The target was an XRE family transcriptional regulator from Chloroflexota.

Target sequence: MDALRYWLAQELQQRGWSHAELARRSGISRPFISQVLSGDAKPSVNFCRKVAAALDESPDKLLRLAGILPPAGPATPEDDATLQELVELARNLPPEQRKEALRYIRYLYQDKA

Starting minibinder sequence: SFSEEDLKDFIEDAAFPLAYGQKGNFELLKRKARKAVEEFGEEIEEIFEKLFDEVAKRELVREHIPEEKLEPIKEKIKKILENQ

A model of the two together, with the target as the first chain:
């Protein structure tokens, strides 16, 4: 709940969008957007889906930030295998290369957060 | 007014909190349920059955709501509508 509010406020600031601009792009009423951003209303699934579409974002991301879906984890055996491979590769890197890989992962994480 | 698309959005909005035991915006859900009953009247049971099946096919629902939970969720939403 608080995570979605802060994330969404940051996104609007970066884009220079007012609450009215988000309302126009998402089809959600401006009063409801303002209430969610102020913490006076809880976001619904429909809110997250429509706002994600307006921001060209995954609805899953907003649903998780809102606490409607649980935190992301390996969703499939393929996702789990990918994570296991990442860990194994990192374990076998020399220390300096492991630090470089970590910097890149941090970059990706911050860009996504 | 309250369209069939609005009813699908209501079904989706209700299904996720019910599936995950999370708090939902129950004030908004009750308000939308009242509008749906006012708009569709006697036809609401038939329309709900059709639209629930359509919402169940949405990718977001199939991806995140286990199939075994769909029937209990359907009955709970139906009860919400009946209580209006």
């Amino acid at each position: 709940m608080d995570a979605l509010r802060y994330w969404l406020a940051q996104e609007l600031q970066q884009r220079g969008w007012s609450h009215a601009e988000l309302a126009r792009r998402s089809g959600i009423s401006r009063p409801f957007i303002s209430q969610v951003l102020s913490g006076d209303a809880k976001p619904s699934v429909n809110f997250c889906r429509k706002v994600a579409a307006a921001l060209d974002e995954s609805p899953d991301k907003l649903l998780r930030l809102a606490g409607i879906l649980p935190p992301a984890g390996p969703a499939t055996p393929e996702d789990d295998a990918t994570l296991q491979e990442l860990v194994e590769l990192a374990r076998n890197l020399p220390p300096e290369q492991r630090k470089e890989a970590l910097r890149y992962i941090r970059y990706l994480y911050q860009d996504k957060a | 007014s309250f369209s069939e698309e609005d009813l699908k959005d209501f079904i989706e909005d209700a299904a996720f909190p019910l599936a995950y035991g999370q708090k939902g915006n129950f004030e908004l859900l009750k308000r939308k349920a009242r509008k749906a009953v006012e708009e569709f009247g006697e036809e609401i049971e038939e329309i709900f059955e059709k639209l629930f099946d359509e919402v169940a096919k949405r990718e977001l629902v199939r991806e995140h709501i286990p199939e075994e939970k769909l029937e209990p969720i359907k009955e709970k939403i139906k009860k919400i509508l009946e209580n209006q």

All structures and binding outcomes described here were computed, and none was measured.

The first mutant combined the binder replacements D9W, K23Y, L28I and H64N, and it was predicted to impair binding severely. In the starting design, D9 on helix 1 lay against the target's N46 and formed salt bridges with its R49 and K50. H64 on helix 4 hydrogen-bonded to the target's D60 and also rested on its L69. The binder's K23, in a loop, and L28, on helix 2, had little or no contact with the target.

The mutant could not be placed reliably on the target, so its new contacts were unknown. Losing a carboxylate beside basic residues, or exchanging the histidine ring for a smaller amide, could each have been costly, but the effects could not be separated. The starting design remained the incumbent, the design on which the next mutant was built.

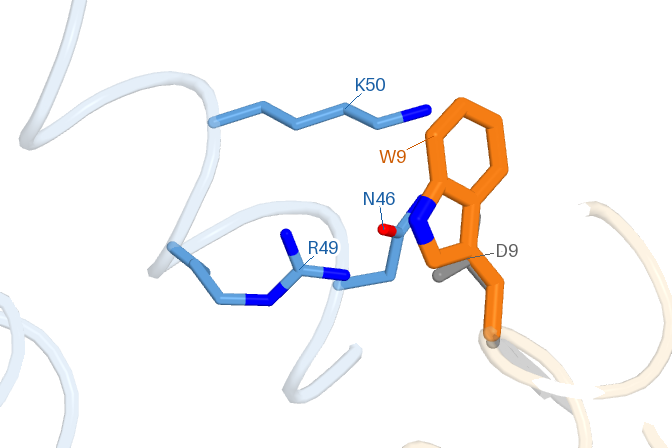
D9W overlaid on the earlier design's pose, with the old side chain in gray, the new one in orange and target residues N46, R49 and K50 in blue. These views use one predicted model apiece and draw its polar contacts as dashes; the text counts only contacts that most of the models share.

Predicted affinity also decreased sharply with E12F, F16Y, Q22I and H64Q. On the binder's helix 1, E12 had touched the target's V45 and paired with its R49, while F16 had nestled among the target's V45, I68 and L69. The binder's loop residue Q22 had leaned on that same I68. Again no dependable model of the complex emerged. The replacements removed a charge, added a hydroxyl at a hydrophobic contact and altered the hydrogen-bonding partner of the target's D60, and any of these might have contributed. None was kept.

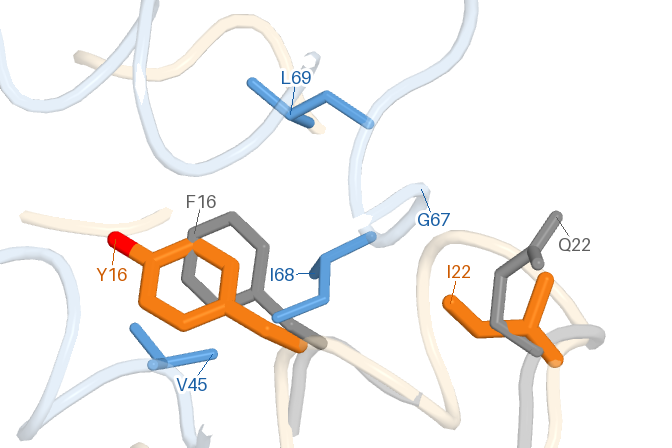
F16Y and Q22I superimposed on the earlier design's pose, with target residues V45, G67, I68 and L69.

E12D, made alone, was predicted to impair binding. Aspartate has the charge of glutamate but is one methylene shorter, so it plausibly had trouble reaching the target's R49 and offered less surface to its V45. This remained an inference, since the mutant's position on the target was uncertain. A negative charge at binder position 12 was evidently not sufficient, and the glutamate stayed.

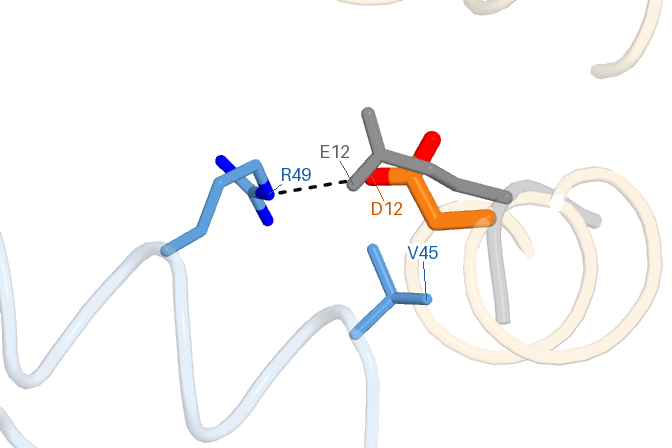
E12D with target residues V45 and R49.

Next came R58D, and predicted affinity increased. The arginine, in a binder loop, had held a positive charge close to the target's R49, whereas the aspartate formed a salt bridge with it. Turning a repulsion into an attraction was the likely source of the gain.

The interface also shifted elsewhere. The binder's D13 gained contact with the target's S44 but lost its hydrogen bond to the backbone of target N46. The binder's D9 gave up its salt bridge to target R49, and its Q22 eased away from target I68. A single replacement could thus rearrange contacts well beyond its own side chain. The R58D mutant became the incumbent.

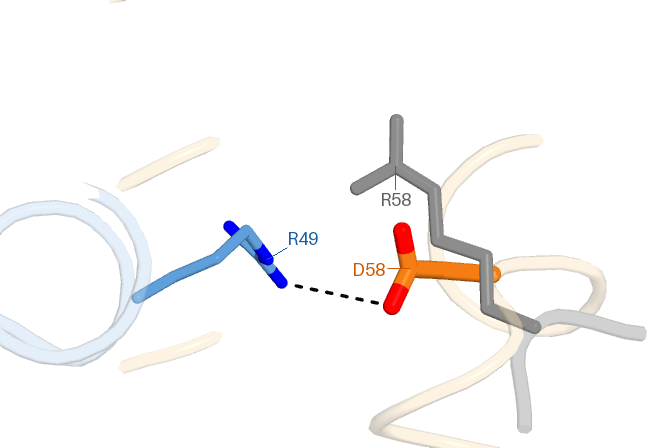
R58D with target residue R49.

Lengthening the new side chain with D58E was predicted to impair binding. Where the aspartate had made a salt bridge, the glutamate only grazed the target's R49. With the charge unchanged, the difference probably lay in geometry or flexibility: a longer side chain may settle less readily into the same pairing. D58 was retained.

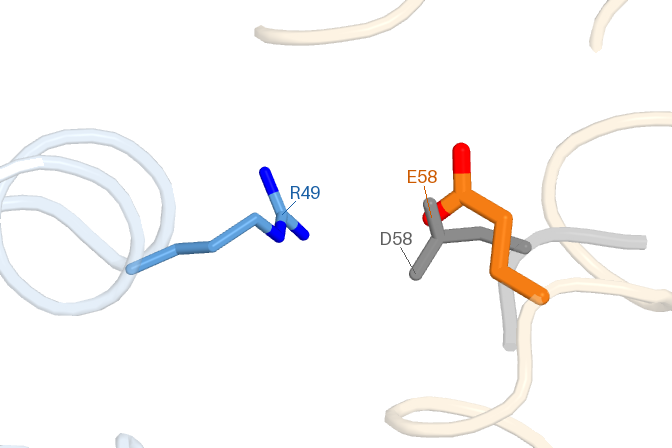
D58E with target residue R49.

A mutant carrying F16Y, Y20S, Q22S and D58E showed a large decrease in predicted affinity. In the incumbent, Y20 on helix 1 lay against the target's L69 and P70, extending the hydrophobic contact made by F16, while Q22 only brushed the target loop from G67 to P70. The mutant had no trustworthy bound arrangement to inspect. Serine could hardly have covered the surface that a tyrosine ring did, and D58E had already been unfavorable alone, but the share of each replacement was unknown. The incumbent stood.

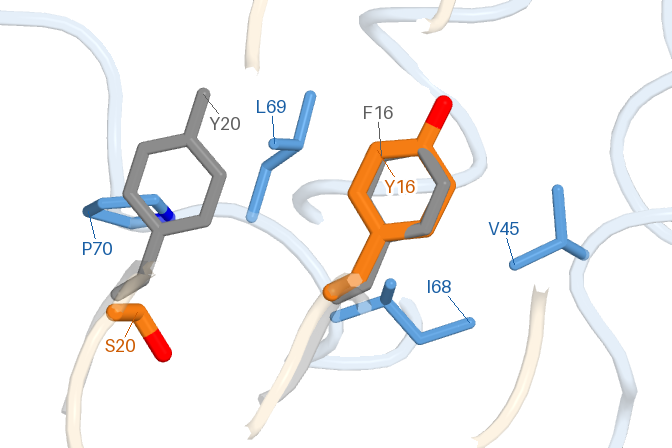
F16Y and Y20S with target residues V45, I68, L69 and P70.

With D13Q, predicted affinity decreased. The aspartate on the binder's helix 1 had rested on the target's S44 and hydrogen-bonded to the backbone of its V45, and the glutamine made no lasting contact at all. Here the target passed from a loop into a helix, a setting in which backbone NH groups are often exposed and welcome a short, negatively charged acceptor. The longer, neutral glutamine presumably fitted that site less well, and it was dropped.

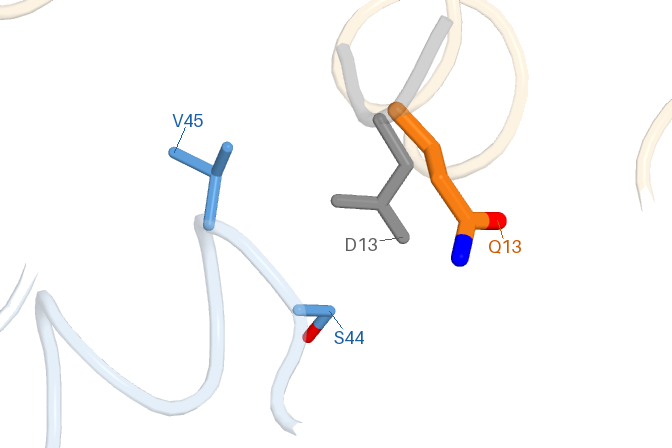
D13Q with target residues S44 and V45.

E63A left predicted affinity essentially unchanged. The glutamate on the binder's helix 4 had sat near another negative charge, the target's D60. Alanine removed that pairing but formed no stable contact of its own. Perhaps the repulsion had been mild, as it can be when a flexible side chain is free to turn toward water. The incumbent kept E63.

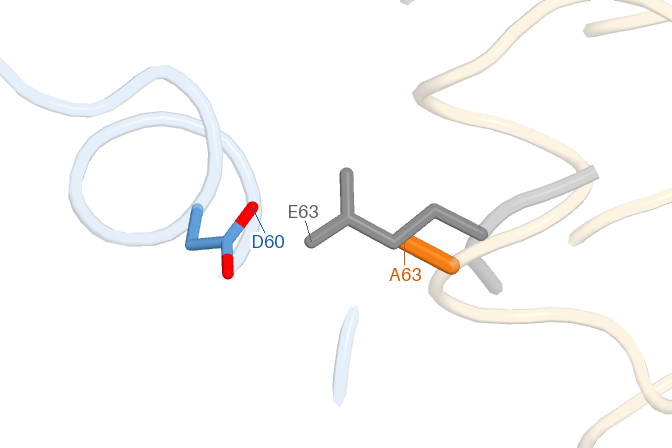
E63A with target residue D60.

Together, E12M, Y20W, Q22L and N25Y were predicted to impair binding. The binder's M12 still touched the target's V45 but could not form the salt bridge to its R49, and W20 covered the target's L69 and P70 as tyrosine had. L22 settled against target I68, and Y25 on helix 2 reached that residue too, while keeping the contact that asparagine had made with target K42. The binder's L60 also gained contact with target R49.

The added packing therefore did not yield a better design. The lost salt bridge at position 12 was a reasonable suspect, in keeping with E12D, although it was not isolated here. The mutant was set aside.

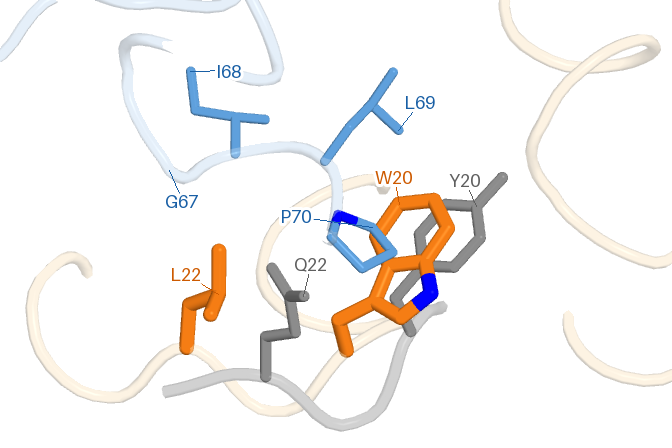
Y20W and Q22L with target residues G67, I68, L69 and P70.

The combination of Y20L, N25E, D58N and H64R decreased predicted affinity greatly. No reliable complex was obtained, leaving only the old contacts as a guide. D58N removed the charge that had paired with the target's R49, and Y20L took the aromatic ring away from its L69 and P70. On paper, N25E and H64R offered complementary charges to the target's K42 and D60, but opposite charges help only if the side chains fit, and arginine is shaped very differently from histidine. All four replacements were discarded.

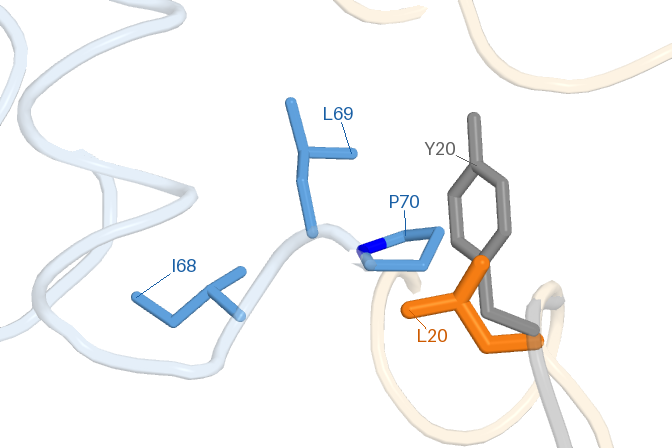
Y20L overlaid on the earlier design's pose, with target residues I68, L69 and P70.

A severe impairment of binding was likewise predicted for E12M, F16Y, Q22V and L60I. In the incumbent, L60 on helix 4 fitted against the target's P59 and L63. Isoleucine is similarly hydrophobic, but it branches closer to the backbone and might have met that surface differently. The mutant also lacked the carboxylate at binder position 12 and altered two side chains near the target's I68. Its binding mode was too uncertain to show which change mattered, and the incumbent was unchanged.

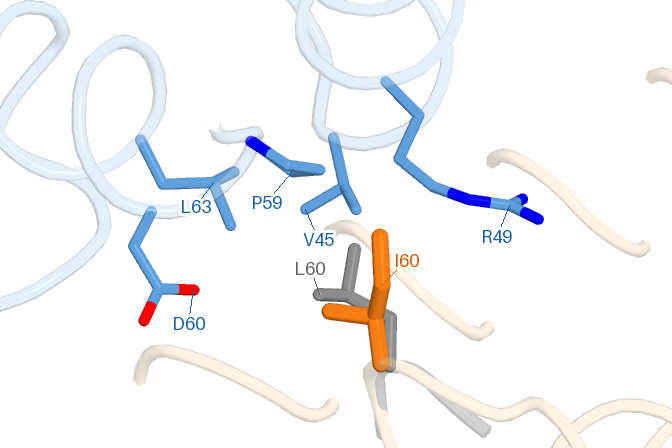
L60I with target residues V45, R49, P59, D60 and L63.

F16Y was then made by itself and was predicted to impair binding. The tyrosine touched the target's V45, I68 and L69 just as phenylalanine had, so the contacts did not explain the result. One possibility was the cost of drawing a hydroxyl out of water into nonpolar surroundings. F16Y might therefore have contributed to the losses in the earlier mutants that contained it. Phenylalanine stayed.

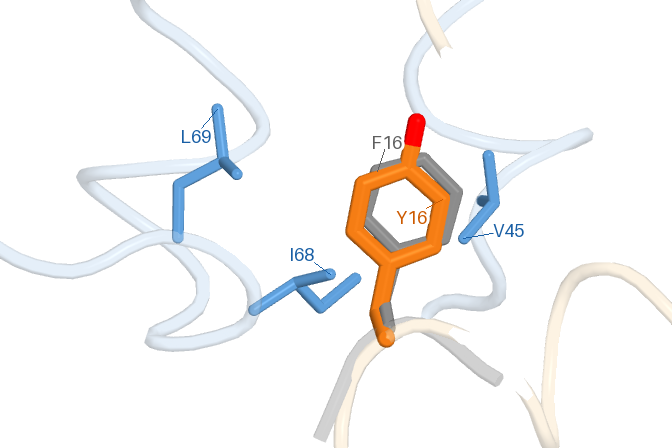
F16Y with target residues V45, I68 and L69.

The next mutant brought together P17F, K23E, I44L and E63K, and predicted affinity increased greatly. Of these binder residues, only K63 engaged the target, lying against its D60 and forming a salt bridge where glutamate had presented a like charge. Position 17 on helix 1, position 23 in a loop and position 44 on helix 3 had no persistent target contact before or after.

Set beside the neutral result of E63A, this suggested that creating an attraction was worth more than simply removing a repulsion. However, E63K was never tested alone, and the other replacements could have acted through the binder's own structure, for example by relieving helix 1 of a proline. All four were carried forward in the new incumbent.

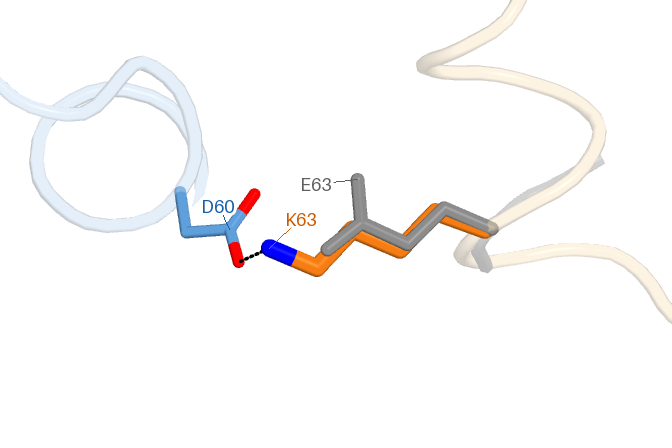
E63K with target residue D60.

D9N made no appreciable difference to predicted affinity. Asparagine rested on the target's N46 just as aspartate did. By this stage the binder's D9 no longer formed its original salt bridges, which probably explained why a neutral side chain of similar shape served equally well. With nothing gained, D9 was kept.

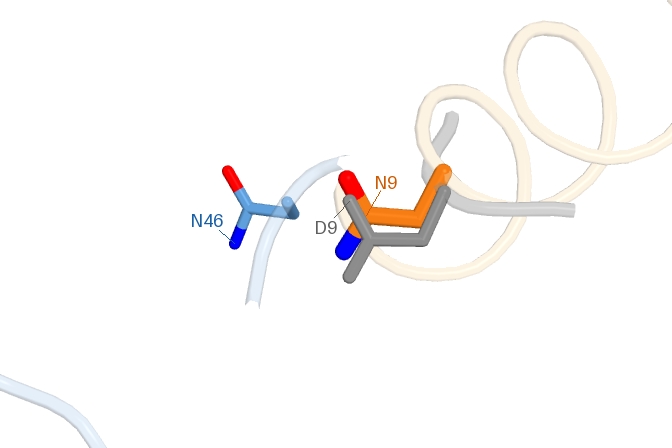
D9N with target residue N46.

Predicted affinity also held steady with R31K. Neither arginine nor lysine at this position on the binder's helix 2 made a sustained contact with the target. The replacement preserved the positive charge as well, so it presumably changed little that the target could sense. The incumbent retained R31.

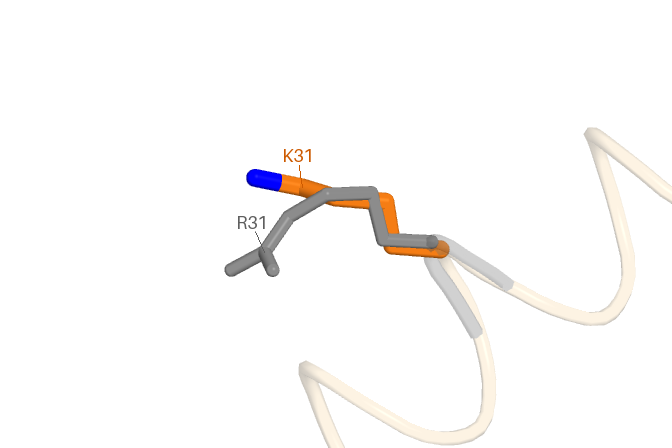
R31K, with no target residue near enough to be drawn.

Y20Q, Q22K, G24A and D58E, introduced together, were predicted to impair binding. At binder position 20, the ring's packing against the target's L69 and P70 gave way to a hydrogen bond with the backbone of its I68. The incumbent's Q22 had hydrogen-bonded to the backbone of target G67 and leaned on target I68, and lysine kept only the hydrogen bond. In the binder loop, A24 lost the glancing contact that glycine had made with target K42.

This time E58 did form a salt bridge with the target's R49, showing that glutamate could make that pairing in some settings. Reduced packing on the target loop was thus a plausible cause of the decrease, though no single replacement could be blamed. The mutant was not adopted.

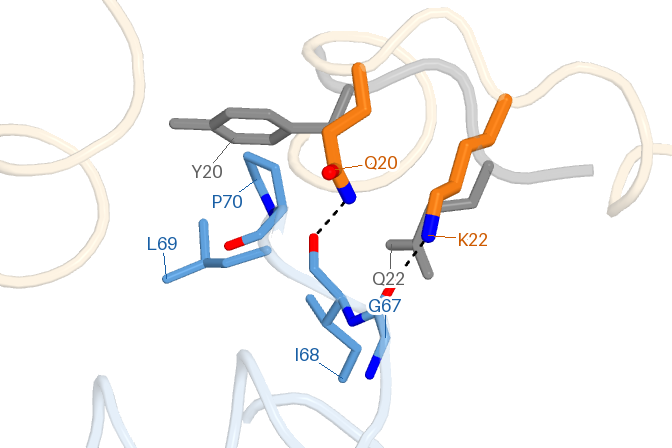
Y20Q and Q22K with target residues G67, I68, L69 and P70.

The best design overall carried P17F, K23E, I44L, R58D and E63K. Its predicted affinity was far higher than that of the starting design, and its interface was modelled with confidence.

Final sequence: SFSEEDLKDFIEDAAFFLAYGQEGNFELLKRKARKAVEEFGEELEEIFEKLFDEVAKDELVRKHIPEEKLEPIKEKIKKILENQ

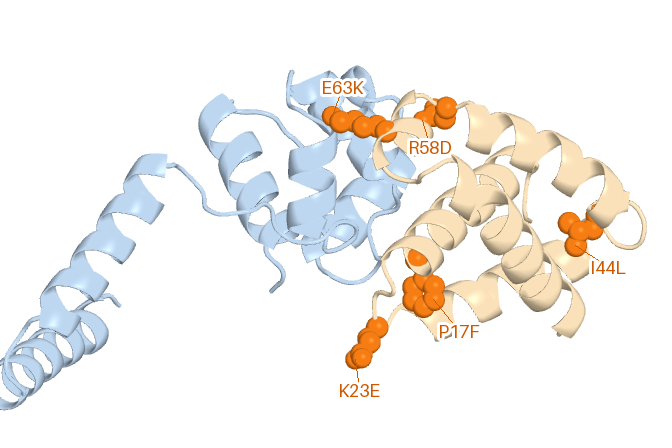
The whole final complex, with the target in pale blue, the binder in pale orange and the side chains that differ from the start as orange spheres.

For this target, the predictions favored a hydrophobic contact flanked by well-matched charges. The binder's F16 and Y20 covered the patch formed by the target's V45, I68, L69 and P70, with phenylalanine preferred to tyrosine at position 16. The binder's L60 lay against the target's R49, P59 and L63. The target's R49 was best served by acidic partners of particular lengths, glutamate at binder position 12 and aspartate at 58, while its D60 was met by the binder's K63 and H64. The binder's D13 and Q22 supplied hydrogen bonds to the target backbone. Support for the side chains at binder positions 20, 22, 60 and 64, and for lysine at 63, came only from contacts and combined replacements, whereas positions 9 and 31 each tolerated a conservative change.

The predictions argued against placing a positive charge at binder position 58, changing the length of the acids facing the target's R49, putting glutamine in place of the binder's D13, or adding a hydroxyl to its F16. More tentatively, they also disfavored giving up the aromatic ring at position 20 or trading the salt bridge at position 12 for extra hydrophobic packing.